# A minibinder for a Neisseriales aldolase

The target is a protein from Neisseriales annotated as 2,4-dihydroxyhept-2-ene-1,7-dioic acid aldolase, and the sequence used may represent one domain of it. Its binding site lies mainly on two helices and adjoining loops, where lysines border a patch of histidines and hydrophobic side chains.

Target sequence: MLSSRAQLTTPNADKVLYKLCKHYALKVPVEFDSHQAHVHFPIGECRIQRQDDTLDMICAADAADKLAKIEFIMDEHLGLMAKTPDLKLDWAKAE

The starting binder, 75 residues long: MSEDEILLRLKELAERVMEIKYKKYGGDMKKVLKEALKMVEEKVKKEYGEDATDNVDEAKAFVPYDYVFHPLYNQ

Predicted complex (target, then binder):
């Protein structure tokens, strides 16, 4: 299993997390509350922890190309929800 | 209309737009994405008003998801 992590500090991170989870829940299984989320993508998963205005994310998949797709969609969706156009998080390998 | 009902409508709108643009521009996924985002914005503003920027952003969020994970578009 390959994994990567990234961090986003943004105003209203609680609302960003909520909007992200409500969006994903229409497509995939998601367990979440105001401080954490577990998103079950068809090709892997992502776990999110929020403390104040910081979101810490760890995503995992069983292939590098699948993990890269998850990183891409996380960047796109967080950028939209946090009103940060062209957001590219600094995803770092974590095993 | 509830928040959840609006979000579902936006999801369905984005899915219809992706189908249209994939049919029209299909082997050029960059073009499909660009044209889909443009049409989604136009349709959401027409239905919800020119100032409905939050609805536009939420509808646009479904476009990249379908590009990456939808079986017909996943390369």
């Amino acid at each position: 299993m390959l994994s990567s992590r990234a961090q986003l500090t943004t105003p209203n991170a609680d609302k960003v997390l909520y909007k992200l989870c409500k969006h994903y829940a229409l497509k995939v299984p998601v367990e979440f509350d105001s401080h954490q989320a577990h998103v079950h993508f068809p090709i892997g998963e992502c776990r999110i922890q929020r403390q104040d205005d910081t979101l810490d994310m760890i995503c995992a998949a069983d292939a590098a190309d699948k993990l890269a797709k998850i990183e891409f969609i996380m960047d796109e969706h967080l950028g939209l929800m946090a009103k940060t156009p062209d957001l590219k998080l600094d995803w770092a390998k974590a095993e | 209309m509830s928040e959840d009902e609006i979000l579902l409508r936006l999801k369905e709108l984005a899915e219809r737009v992706m189908e249209i643009k994939y049919k029209k521009y299909g082997g050029d996924m960059k073009k499909v994405l660009k044209e889909a985002l443009k049409m989604v914005e136009e349709k959401v503003k027409k239905e919800y008003g020119e100032d409905a920027t939050d609805n536009v952003d939420e509808a646009k969020a479904f476009v990249p998801y379908d590009y990456v994970f939808h079986p017909l578009y996943n390369q």

The binder's helix 1 lies against target Lys22, Leu26 and Lys27, while its helix 3 crosses His23, His77 and the hydrophobic patch around Phe41 and Ile73. All structures and binding effects described here are computed, and none has been tested by experiment.

Each variant is made from the working design, the best so far, and compared with it. Substituted residues always belong to the binder, and the partners they contact belong to the target.

## Helix 3 and the terminal loop

Against the target, phenylalanine 62 to proline together with phenylalanine 69 to tyrosine makes for a much worse predicted binder. Originally Phe62 rests on His23, Leu26 and Lys27, and Phe69 on Phe41, Ile43 and Ile73. The variant cannot be placed reliably on the target. Proline may distort helix 3, and tyrosine may push a hydroxyl into a nonpolar site, but their effects cannot be separated.

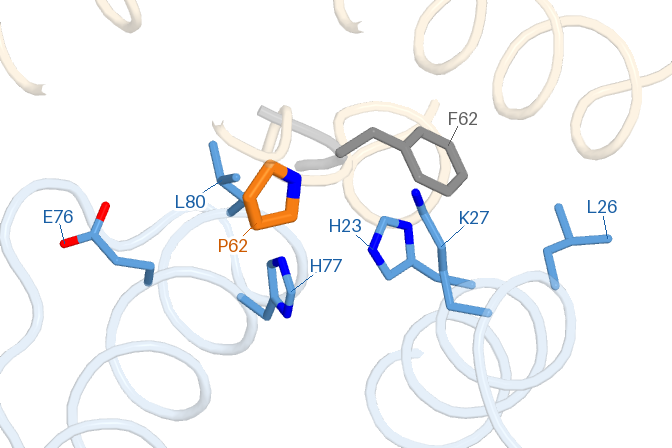
Phenylalanine 62 to proline, overlaid on the earlier pose, with the old side chain gray, the new one orange, and target His23, Leu26, Lys27 and His77 among the residues in blue. These views use one predicted model apiece and draw its polar contacts as dashes; the description keeps to bonds found in a majority of the models.

With asparagine 74 to threonine, binding is expected to stay about level with the working design. Asn74, in the terminal loop, hydrogen-bonds to target Lys69, whereas threonine finds no lasting partner. Binder Tyr65 also loses contact with His77. The loop's hydrogen bond appears to contribute little.

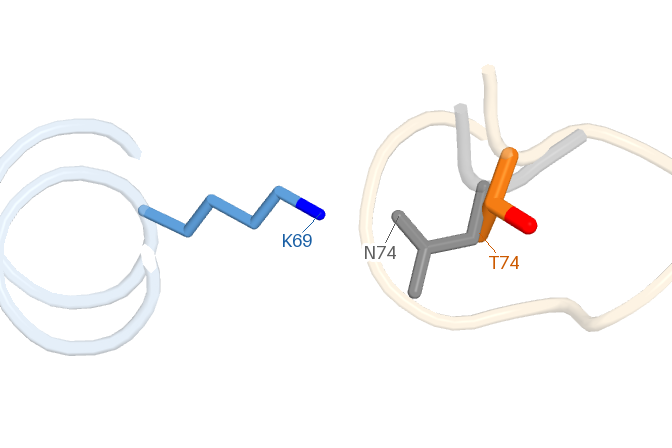
Asparagine 74 to threonine, shown with target Lys69.

For the asparagine 74 to glutamine variant, the predicted strength of binding persists. The longer amide only grazes Lys69, while binder Leu7 gains contact with His23 and binder Val68 with Ile73. Again the hydrogen bond seems dispensable, and the starting sequence remains the working design.

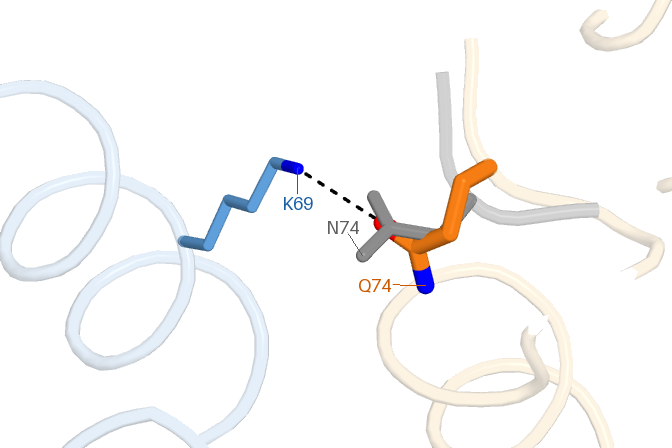
Glutamine in place of asparagine 74, beside target Lys69.

## Helix 3 across the histidines

Glutamate 58 to glutamine yields a binder predicted to grip the target far more firmly. Glu58 only brushes Lys19 and His23. Gln58 hydrogen-bonds to His23 and the backbone of Lys19, and packs against Met81. An amide can donate a hydrogen bond to a backbone carbonyl, which a carboxylate cannot, and it is easier to bury; both may help here. Binder Glu3 also gains a hydrogen bond to Tyr18, and binder Val68 meets Ile73. This variant becomes the working design.

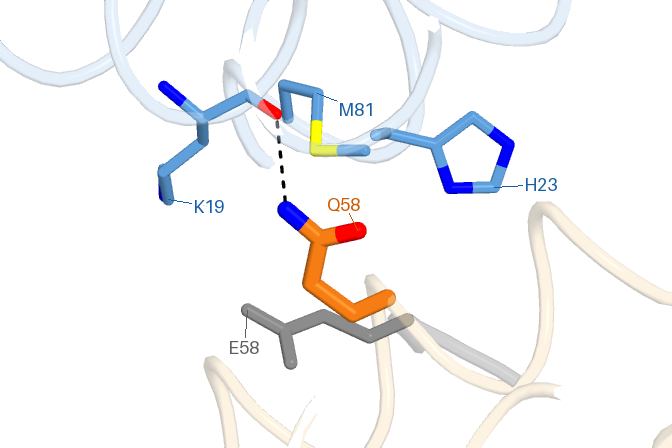
Glutamate 58 to glutamine, with target Lys19, His23 and Met81.

The expectation for tyrosine 65 to valine is that it greatly weakens binding. In the working design, Tyr65 of helix 3 leans on Ile73. Valine makes no persistent contact, and binder Gln58 loses its bond to the Lys19 backbone. The short, branched side chain probably leaves a gap.

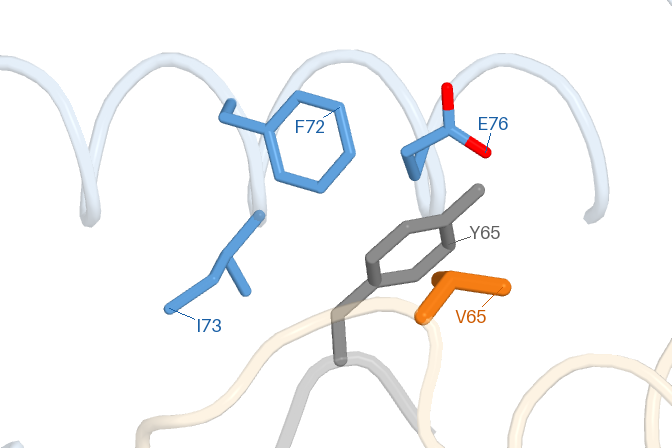
Tyrosine 65 to valine, near target Phe72, Ile73 and Glu76.

Predicted affinity for tyrosine 65 to leucine is severely compromised. Leucine does reach the target, touching Tyr24, Lys27 and His77 as well as Ile73. However, binder Gln58 loses the Lys19 backbone bond despite new contacts with His23, and binder Glu3 leaves Tyr18. Leucine may fit only by shifting the binder, which suggests that the site prefers a large aromatic ring. Tyr65 stays.

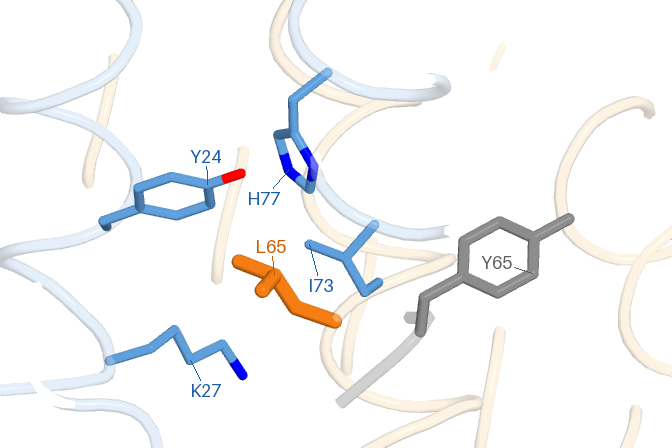
Tyrosine 65 to leucine, with the earlier binder overlaid on the new pose, among target Tyr24, Lys27, Ile73 and His77.

Lysine 60 to glutamine makes for a much worse binder in the predictions. Both side chains lie against Leu80, so the local contact does not explain the result. The losses appear elsewhere: binder Gln58 gives up its bonds to Lys19 and His23, and binder Glu3 no longer packs on Tyr18. Lys60 is retained.

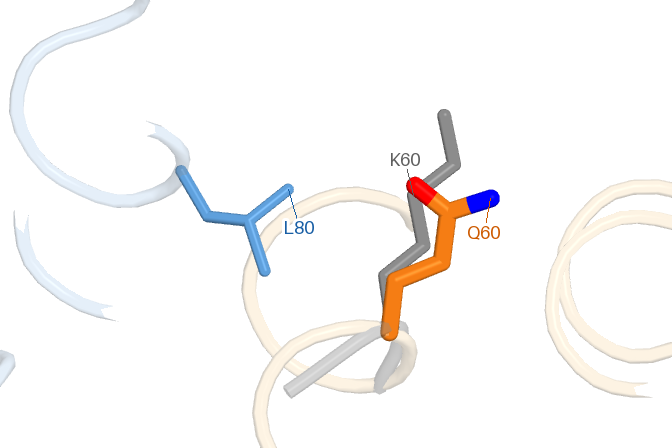
Lysine 60 to glutamine, next to target Leu80.

## Helix 1 beside Leu26

Once leucine 8 to phenylalanine is combined with lysine 11 to arginine, binding is expected to remain roughly level. Position 8 only skims Leu26 with either side chain. Lys11 packs against Leu26, while Arg11 hydrogen-bonds to its backbone and lies along Lys27. Binder Asn74 regains its bond to Lys69, but binder Leu7 and Val68 lose contact with Leu26 and Ile73, respectively. Gains and losses may cancel, and the pair is not adopted.

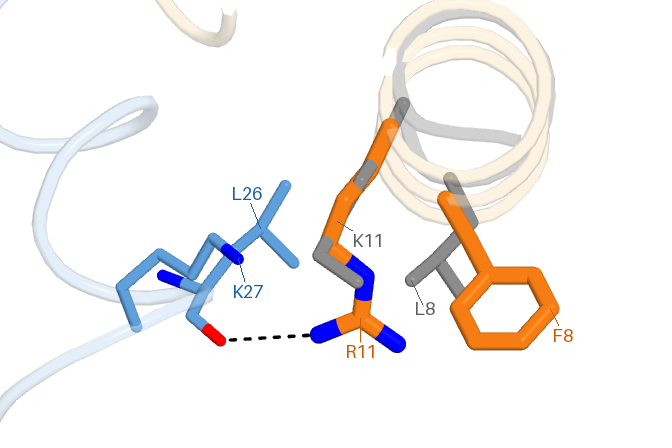
Leucine 8 to phenylalanine and lysine 11 to arginine, with target Leu26 and Lys27.

For the lysine 11 to isoleucine variant, the computed strength of binding shrinks sharply. The model gives no dependable pose, so no contacts can be compared with those of Lys11 on Leu26. Possibly this position needs a flexible side chain with a polar tip, which isoleucine lacks.

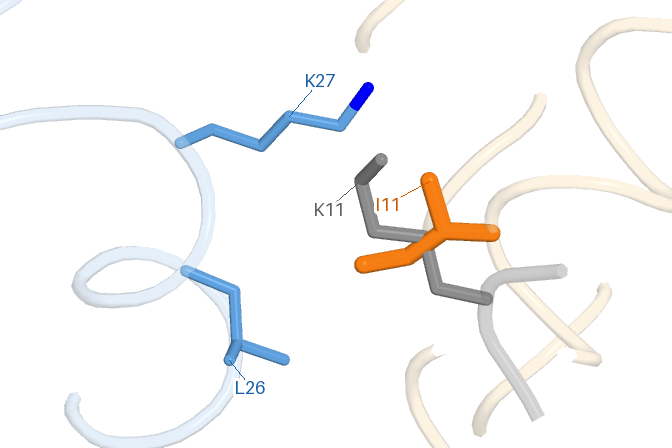
Lysine 11 to isoleucine, alongside target Leu26 and Lys27.

Leucine 7 to glutamate yields a binder expected to hold the target far less firmly. Leu7 sits against Lys22 and Leu26, but glutamate keeps only Leu26 and forms no salt bridge with the lysine. Binder Glu3 and Lys11 also leave Tyr18 and Leu26, respectively. A nonpolar side chain here seems to seat helix 1, and the working design keeps it.

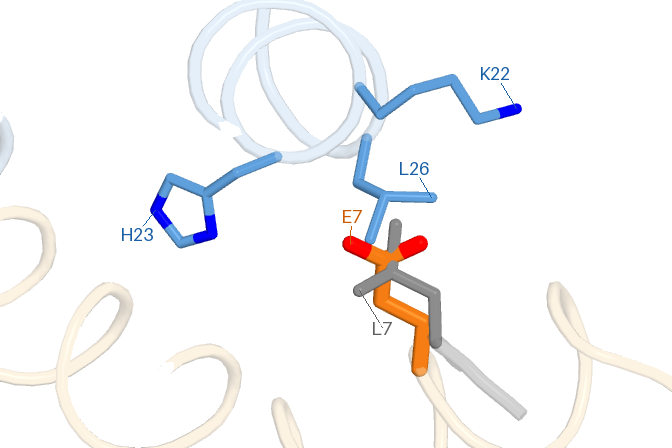
Leucine 7 to glutamate, facing target Lys22, His23 and Leu26.

## The edges and center of helix 3

Tyrosine 67 to phenylalanine with leucine 72 to lysine is predicted to strengthen binding. Tyr67 touches target Phe72, but Phe67 has no regular partner, and the binder's loop position 72 has none before or after. The contacts therefore do not account for the gain, and neither substitution can be credited alone. Both enter the working design.

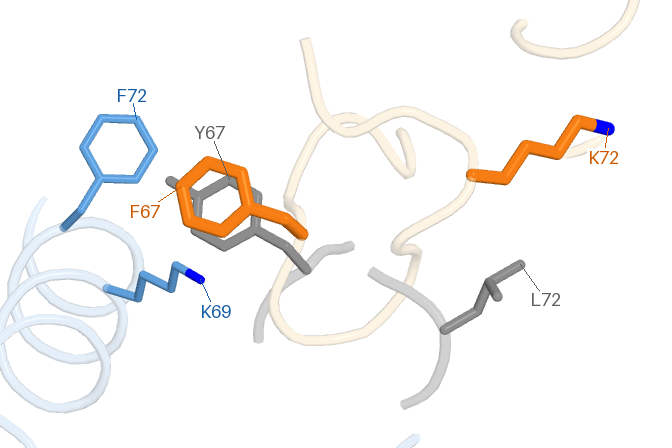
Tyrosine 67 to phenylalanine and leucine 72 to lysine, with target Lys69 and Phe72.

For glutamine 58 to methionine, modeled affinity is heavily compromised. Methionine packs against His23 and Met81 but cannot reproduce glutamine's hydrogen bonds to His23 and Lys19. Binder Thr53 also loses its bond to Lys83, and contacts gained by binder Pro64 and Asn74 do not compensate. Similar length is apparently not enough to replace the amide, so Gln58 remains.

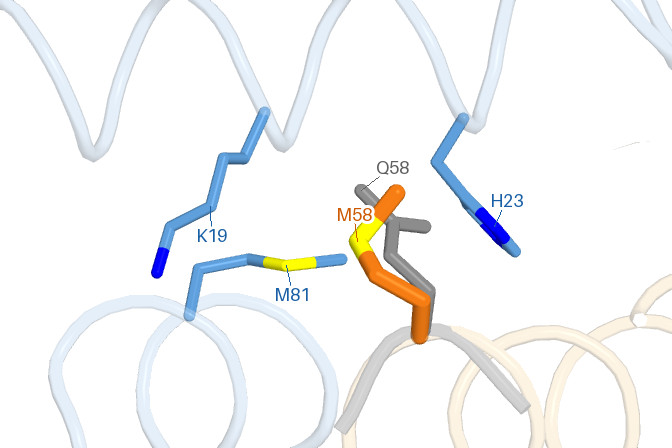
Glutamine 58 to methionine, among target Lys19, His23 and Met81.

Against the target, proline 64 to leucine makes for a much better predicted binder. Pro64 has no consistent contact in the working design, whereas Leu64 packs against Glu76. Leucine also restores a backbone NH within helix 3, so the gain may reflect a more regular helix as well as added packing. The substitution is carried forward.

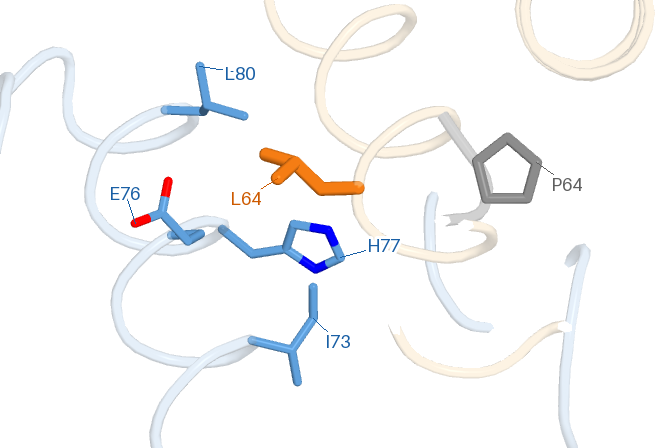
Proline 64 to leucine, with the earlier binder overlaid on the new pose, near target Ile73, Glu76, His77 and Leu80.

## The two helices around Lys27

When leucine 7 to glutamate is tried in this newer background, binding is expected to decrease. As before, position 7 loses Lys22 and keeps Leu26, while binder Glu3 leaves Tyr18. Binder Lys11 comes off Leu26 and sits close to the like charge of Lys27. The penalty is smaller this time, but again points to a need for nonpolar packing.

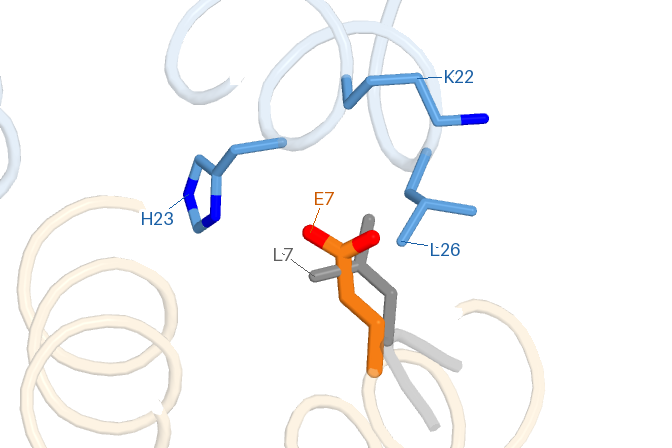
Leucine 7 to glutamate, shown with target Lys22, His23 and Leu26.

For glutamine 58 to phenylalanine paired with tyrosine 65 to tryptophan, the predicted strength of binding holds about steady. Phe58 trades the amide's hydrogen bonds for packing on Lys19, His23 and Met81. Tyr65 now contacts Tyr24, Lys27, Phe41 and His77, and tryptophan keeps these while reaching Val28 and Pro42. Binder Leu64 also meets His77. Broader packing may offset the lost bonds, but neither substitution is tested alone, and the working design stands.

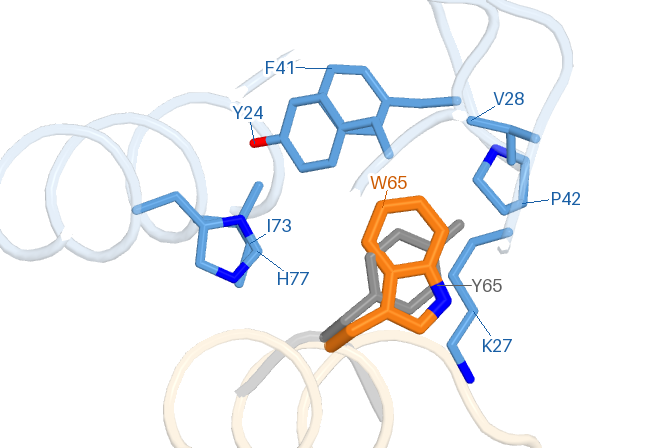
Tyrosine 65 to tryptophan, surrounded by target Tyr24, Lys27, Val28, Phe41, Pro42 and His77.

Lysine 11 to glutamine yields a binder modeled to grip about as firmly. Both side chains lie on Leu26 and Lys27, and binder Leu8 gains contact with Leu26. Positive charge thus seems unnecessary here, since glutamine shares only the flexible stem and polar tip of lysine and arginine. The substitution is not kept.

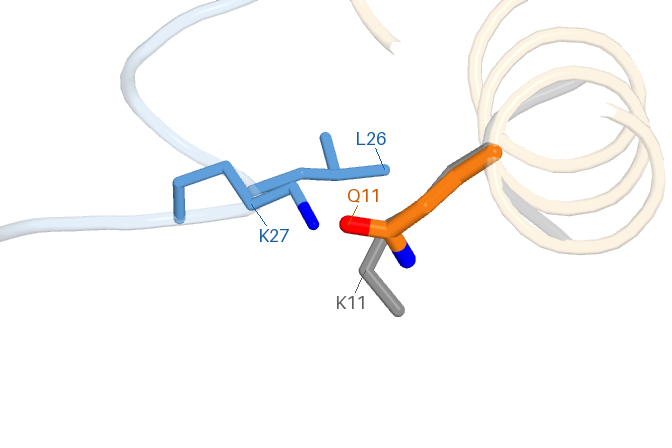
Lysine 11 to glutamine, against target Leu26 and Lys27.

Leucine 7 to threonine with aspartate 66 to serine is expected to weaken binding greatly. Thr7 loses Lys22 and scarcely reaches Leu26, and Ser66 loses the aspartate's salt bridge to Lys27. Binder Glu3 and Asp4 part from Tyr18 and Lys22, and binder Lys11 approaches the like-charged Lys27. Binder Leu64 gains contact with Phe72 and His77, to little avail. Either substitution, or both, could be responsible.

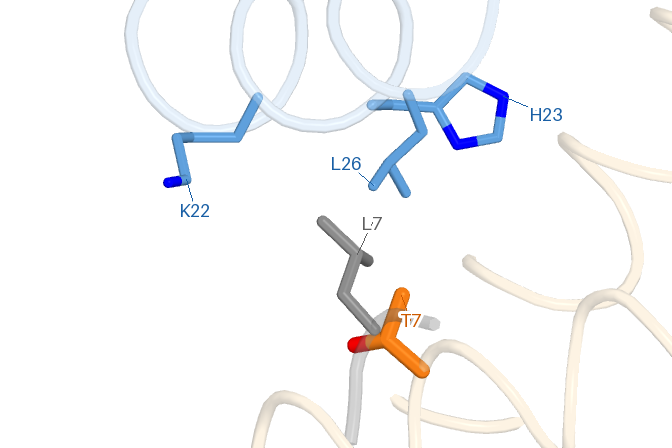
Leucine 7 to threonine, beside target Lys22, His23 and Leu26.

## The interface as a whole

The best design carries glutamate 58 to glutamine, proline 64 to leucine, tyrosine 67 to phenylalanine and leucine 72 to lysine. It is predicted to bind far better than the starting design, with a confidently modeled interface.

Final sequence: MSEDEILLRLKELAERVMEIKYKKYGGDMKKVLKEALKMVEEKVKKEYGEDATDNVDQAKAFVLYDFVFHPKYNQ

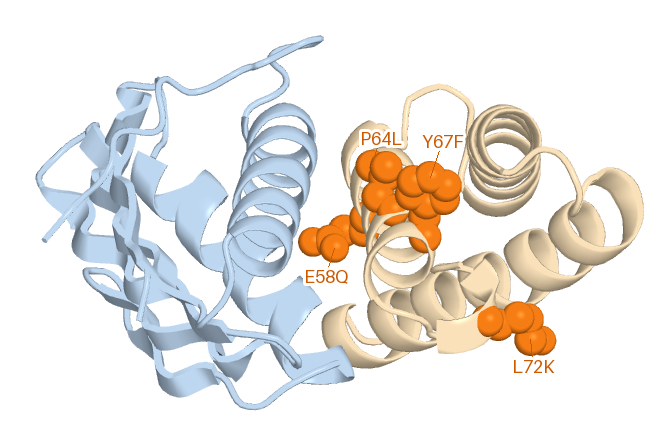
The final complex, with the target pale blue, the binder pale orange and the side chains that differ from the start as orange spheres.

The predictions favor a binder whose helix 3 carries glutamine at 58, bonded to target His23 and the Lys19 backbone, leucine at 64 against Glu76, and a large aromatic ring at 65. They support keeping Lys60, and keeping Phe62 and Phe69, although those two are only tested together. The same caveat applies to Phe67 and Lys72. On helix 1, they favor leucine at 7 and a flexible, polar-tipped side chain at 11, while loop position 74 is tolerant. Around this core, binder Asp4, Glu15, Asp54, Asp57 and Asp66 pair with target lysines, though none is tested alone.

The models disfavor glutamate at 7, isoleucine at 11, glutamate or methionine at 58, glutamine at 60, proline at 64, and valine or leucine at 65. Although the site is rich in lysine, the predictions favor acids at its rim, with well-fitted packing and neutral hydrogen bonding at its center.